The surface of thioredoxin that this binder covers is made mostly of loops, with nonpolar side chains lying among exposed backbone groups that can form hydrogen bonds. The binder is a 91-residue miniprotein. Every structure and binding outcome here comes from prediction, and none has been measured.

Target sequence: MAIVKATDQSFSAETSEGVVLADFWAPWCGPCKMIAPVLEELDQEMGDKLKIVKIDVDENQETAGKYGVMSIPTLLVLKDGEVVETSVGFKPKEALQELVNKHL

Starting binder: ENNKEEKYTLNVYALKDDDGKPYFQFIAYGPKPRVGERIDPEEDNEESLKKALEEFFELFRKEGYKKVSARFIEKEEFKDFKQYQYELTLQ

At the start, binder I27 rests against target W28, C29 and I72, while binder Q25 hydrogen-bonds to the target backbone nearby. Binder F78 and F81 meet target F90, and binder E76 forms a salt bridge with target K91. Each round mutates the best design so far, called the reference.

Round 1 changes D to E at position 80, a binder loop residue with no lasting target contact. For this mutation, predicted binding is lower. The variant cannot be placed reliably on the target, and the contacts do not explain the loss. The starting design remains the reference.

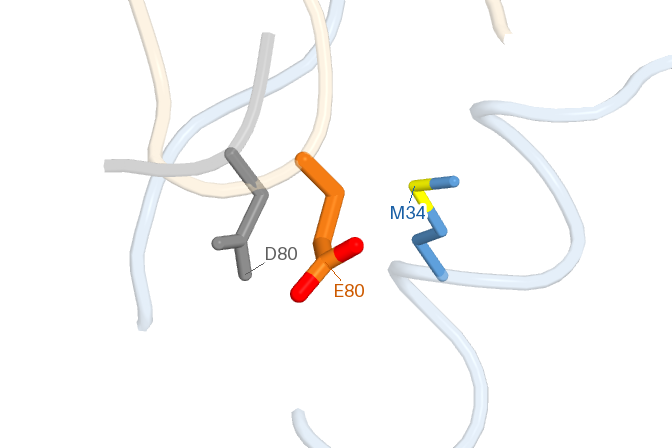
D to E at position 80 near target M34, with the old side chain gray, the new one orange and the target blue. Dashes in these pictures mark polar contacts in a single prediction; the text goes by what most predictions agree on, which may be fewer bonds.

Round 2 changes A to T at position 28 and Y to L at position 29. In this binder loop, A28 grazes target M70, while Y29 contacts target V57, A64 and S71 and hydrogen-bonds to the backbones of V57, M70 and S71. The variant is predicted to bind more strongly than the reference. Binder T28 only brushes the target, but L29 settles against target V69, M70, S71 and I72, keeping the backbone bond to M70. Leucine may fit well enough to offset several lost hydrogen bonds, though neither mutation is tested alone. Both are carried forward.

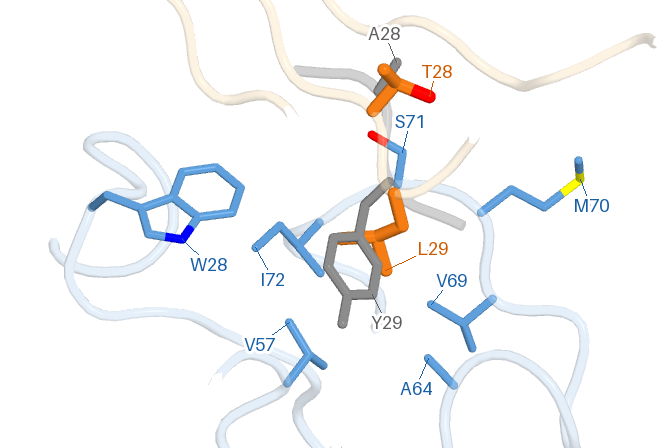
Y to L at position 29 and A to T at position 28, with target V69, M70, S71 and I72.

Round 3 changes N to L at position 11, Y to F at position 13 and F to L at position 81. Binder N11 skims target S71, V88 and G89, Y13 touches target P31, and F81 meets target M34 and F90. Predicted affinity increases relative to the reference. Binder L11 now presses on target S71 and V88, F13 adds target P73, and L81 keeps its predecessor's partners. Better nonpolar packing is a plausible cause, but the credit belongs to the set, which is carried forward whole.

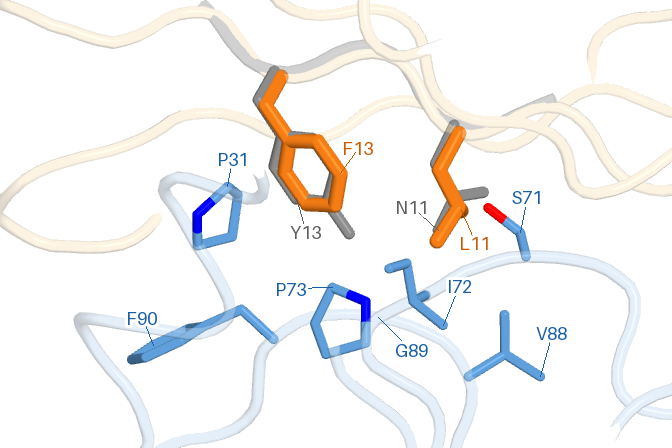
Y to F at position 13 and N to L at position 11, with target P31, S71, P73 and V88.

Round 4 changes F to K at position 13 and Q to N at position 83. Binder F13 covers target P31 and P73, while Q83 lies on target G89 and F90 and hydrogen-bonds to the latter's backbone. The pair produces much weaker predicted binding and is dropped. No dependable complex emerges. Lysine may bury a charge against the prolines, and the shorter asparagine may miss the backbone.

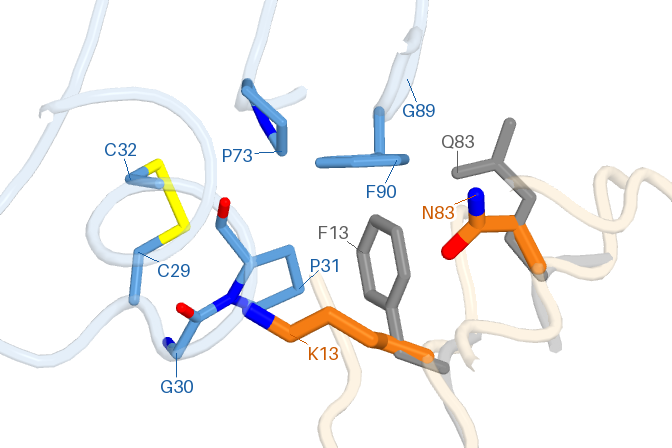
F to K at position 13 and Q to N at position 83, overlaid on the earlier pose near target P31, P73 and F90.

Round 5 changes T to V at position 9, a binder strand residue touching target M70 and S71. Computed binding is far lower, so threonine stays. The variant's placement is uncertain, leaving no contacts to explain why swapping a hydroxyl for a methyl should cost so much.

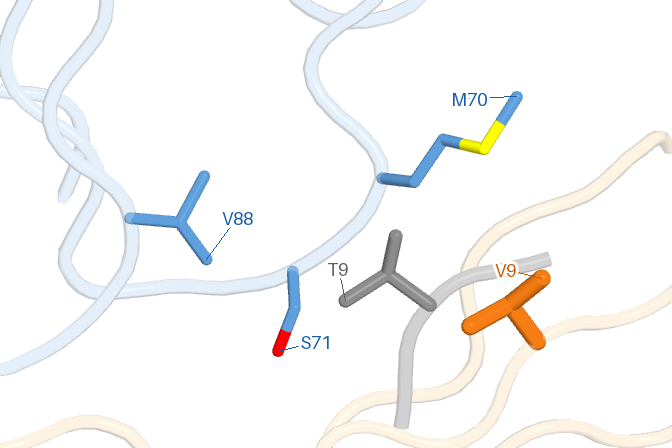
T to V at position 9, overlaid on the earlier pose beside target M70, S71 and V88.

Round 6 changes L to W at position 29 and G to W at position 30. Binder L29 lies against target V69, M70 and S71, and G30 just reaches target M70. The variant is expected to bind less strongly than the reference and is set aside. Binder W29 trades target V69 and S71 for V57 and A64, while W30 finds no steady partner. The large ring may fit the leucine site poorly, or losing glycine may strain the loop.

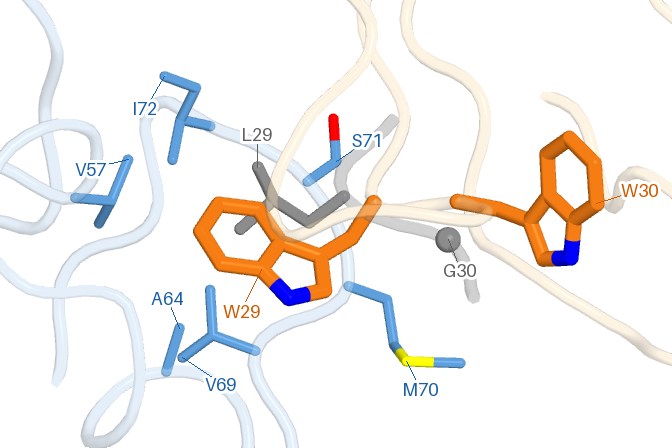
L to W at position 29 and G to W at position 30, with target V57, A64, V69 and M70.

Round 7 again changes D to E at position 80, where the aspartate now lightly touches target M34. Predicted affinity falls sharply relative to the reference, and aspartate stays. Once more the complex is unresolved. The longer acid fares poorly in both backgrounds, although so slight a contact hardly explains why.

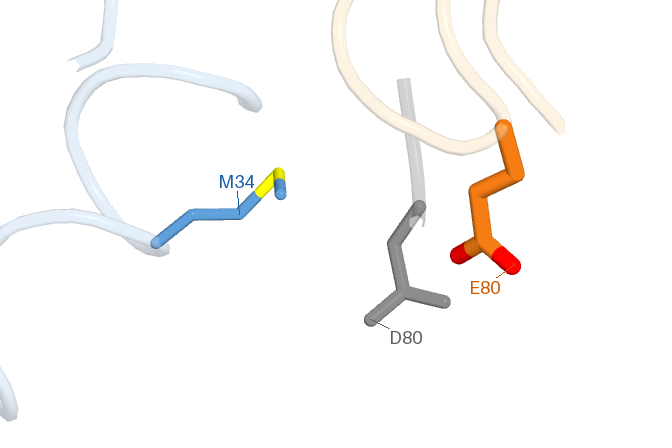
D to E at position 80, beside target M34.

Round 8 changes T to L at position 9, Q to A at position 25 and L to I at position 81. Binder T9 touches target M70 and S71, Q25 bonds to the backbone of target W28 and G30, and L81 meets target M34 and F90. The result is much weaker modelled binding, and none is kept. Binder L9 and I81 retain the old partners, with L9 adding target V88, but A25 loses hold of the target. The missing hydrogen bonds are a likely cause, though not an isolated one.

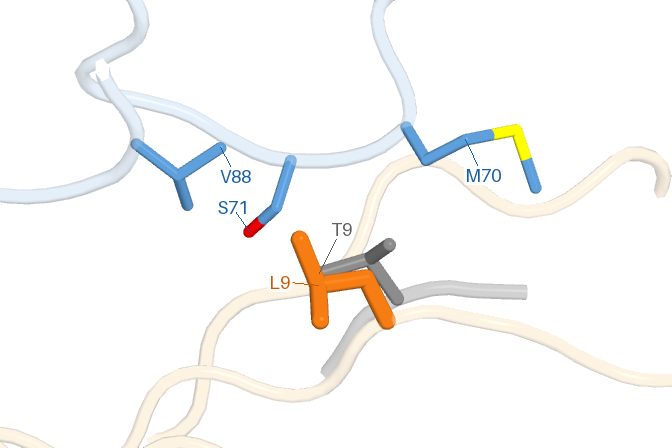
T to L at position 9, with target M70, S71 and V88.

Round 9 changes L to Q at position 15 and L to S at position 29. Binder L15 touches target P31, and L29 spans target V69 to S71. For this pair, predicted binding is far lower, so both leucines stay. Binder Q15 still reaches target P31, but S29 holds only target M70. Serine is probably too small and polar to replace leucine, though glutamine may share the blame.

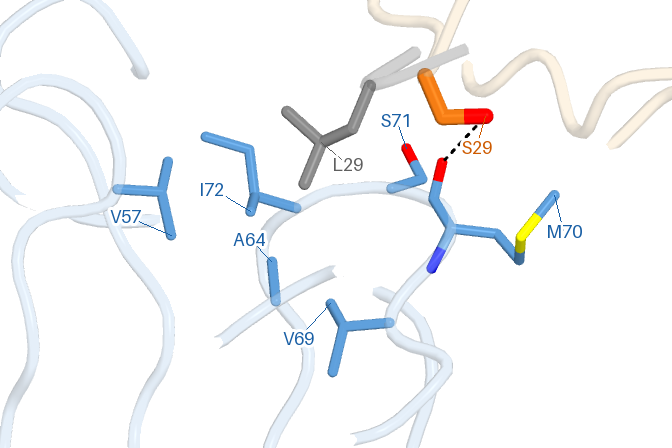
L to S at position 29, with target V69, M70 and S71.

Round 10 changes F to Y at position 13, where the ring covers target P31 and P73. The variant is predicted to bind less strongly than the reference, which keeps phenylalanine. Tyrosine retains both prolines and adds a hydrogen bond to the backbone of target F90, but binder L15 and Q83 lose their packing against target P31 and F90, respectively. Accommodating the hydroxyl seems to cost more than its bond returns.

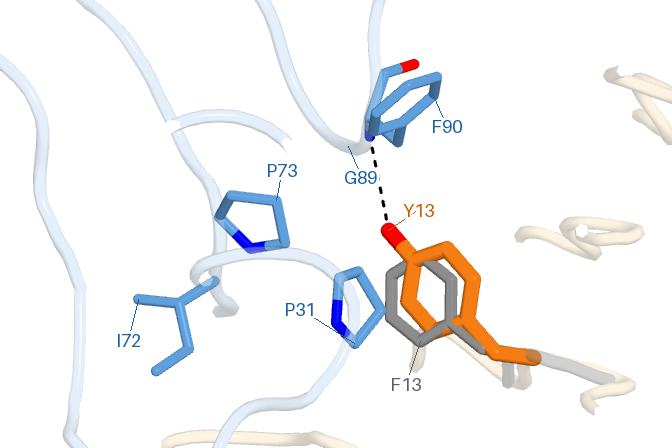
F to Y at position 13, with target P31, P73 and F90.

Round 11 changes T to Y at position 9, next to target M70 and S71. Computed affinity drops steeply relative to the reference, and the mutation is discarded. No trustworthy arrangement is found, so crowding by the ring is only a guess.

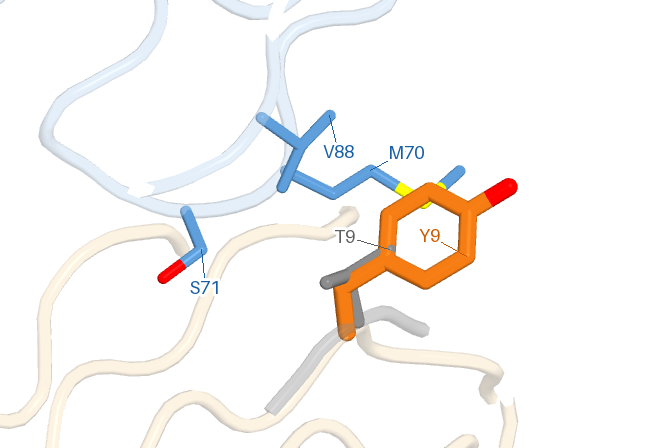
T to Y at position 9, overlaid on the earlier pose near target M70, S71 and V88.

Round 12 changes L to P at position 11, a binder strand residue resting on target S71 and V88. This produces far weaker predicted binding, and leucine stays. Proline contacts target V88 and G89, while binder T9 leaves target M70 and S71 and binder I27 loses its backbone bond to target S71. Proline lacks an amide hydrogen and probably distorts the sheet.

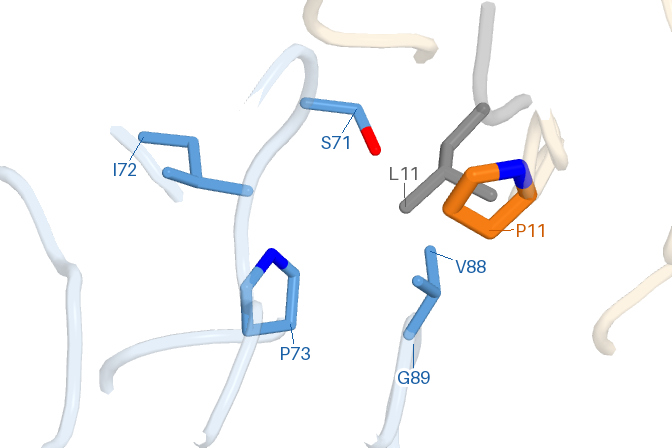
L to P at position 11, with target S71, V88 and G89.

Round 13 changes T to V at position 9 and P to A at position 41. Binder T9 contacts target M70 and S71, whereas loop residue P41 has no regular target partner. Predicted binding is about steady, and the reference stands. Binder V9 keeps threonine's contacts. Given round 5, valine's effect appears to depend on context or on variability in the prediction, and the contacts do not say which.

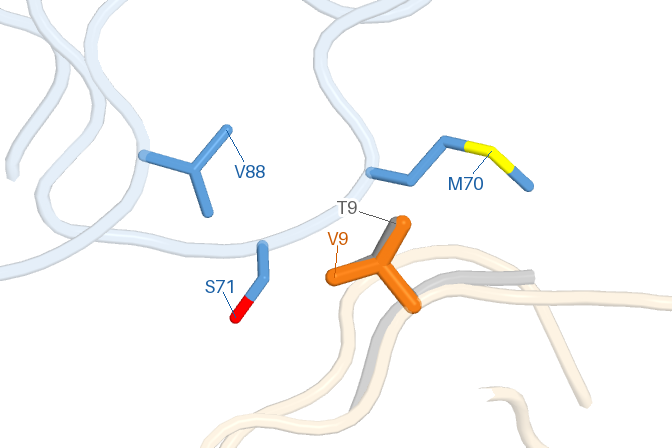
T to V at position 9, with target M70, S71 and V88.

Round 14 changes L to H at position 29, which sits against target V69, M70 and S71. The variant is expected to bind much less strongly than the reference and is dropped. Histidine keeps the backbone bond to target M70 and reaches V57, but loses V69 and S71. This single mutation suggests that aliphatic packing matters here in addition to the backbone bond.

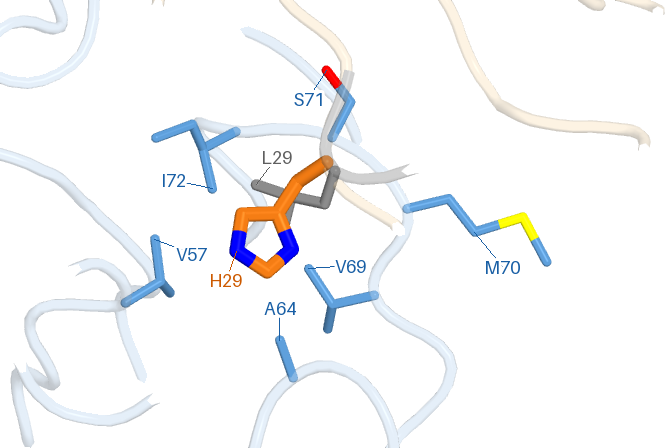
L to H at position 29, with target V57, V69, M70 and S71.

Round 15 changes L to M at position 15, which touches target P31. Modelled affinity roughly matches the reference, so leucine stays. Methionine contacts target G30 as well as P31, and apparently either nonpolar chain serves.

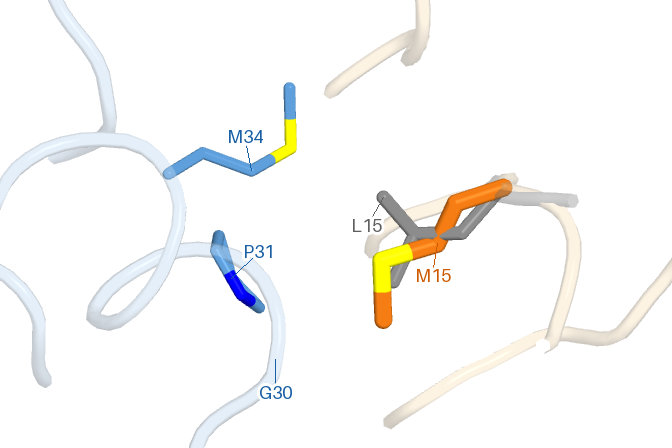
L to M at position 15, with target G30, P31 and M34.

Round 16 changes Q to W at position 25, L to Y at position 29 and F to Y at position 78. Binder Q25 bonds to the backbone of target W28 and G30, L29 covers target V69 to S71, and F78 meets target F90 and P92. Together the mutations produce much weaker predicted binding, and none is kept. The binder shifts, and its T9 and L11 lose target S71. Binder W25 exchanges hydrogen bonds for packing, Y29 loses the backbone bond to target M70, and Y78 keeps the same partners. Added bulk may push the binder out of register.

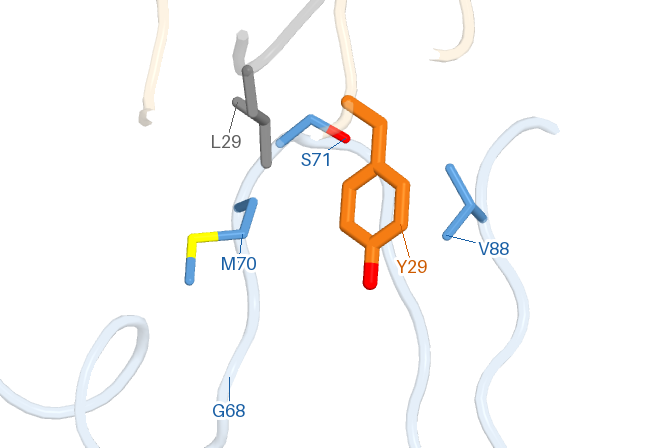
L to Y at position 29, with the old binder overlaid on the new pose near target M70, S71 and V88.

Round 17 changes R to K at position 71, a binder strand residue without persistent target contact. For this mutation, predicted binding is higher, and it is carried forward. Lysine makes no lasting contact either, so the interface does not explain the gain.

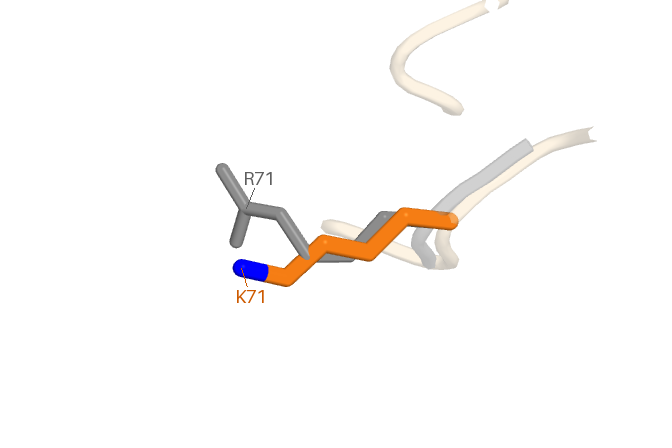
R to K at position 71, with no target residue near enough to draw.

The best design combines the mutations of rounds 2, 3 and 17. It has a confidently modelled interface and is predicted to bind far better than the start.

Final binder: ENNKEEKYTLLVFALKDDDGKPYFQFITLGPKPRVGERIDPEEDNEESLKKALEEFFELFRKEGYKKVSAKFIEKEEFKDLKQYQYELTLQ

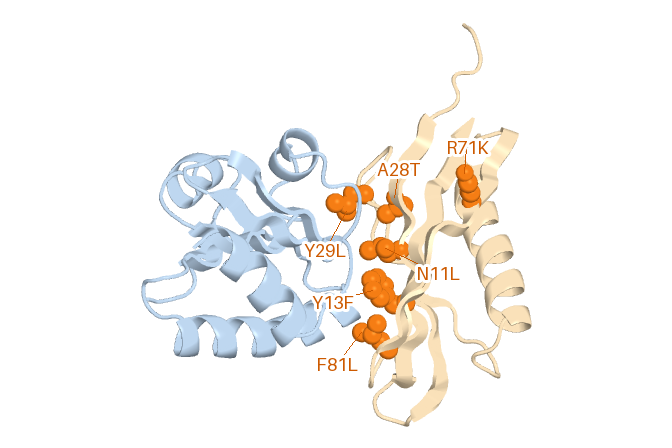
The final complex, with the target pale blue, the binder pale orange and side chains that differ from the start as orange spheres.

The predictions favor a binder with closely fitted nonpolar side chains: I27 against target W28, C29 and I72, L29 along target V69 to S71, L11 on target S71 and V88, and F13 over target P31 and P73. Binder F78 and L81 extend this surface around target F90, and position 15 accepts leucine or methionine. The favored polar contacts are hydrogen bonds from binder Q25 and Q83 to the target backbone, backbone bonds from binder I27 and L29 to target S71 and M70, and the salt bridge from binder E76 to target K91.

The predictions disfavor rings or serine at binder position 29, tyrosine or lysine at 13, proline at 11 and replacement of Q25, although several of these are seen only alongside other mutations. They also favor threonine as the safest choice at 9, aspartate over glutamate at 80 and lysine over arginine at 71, for reasons the contacts leave open.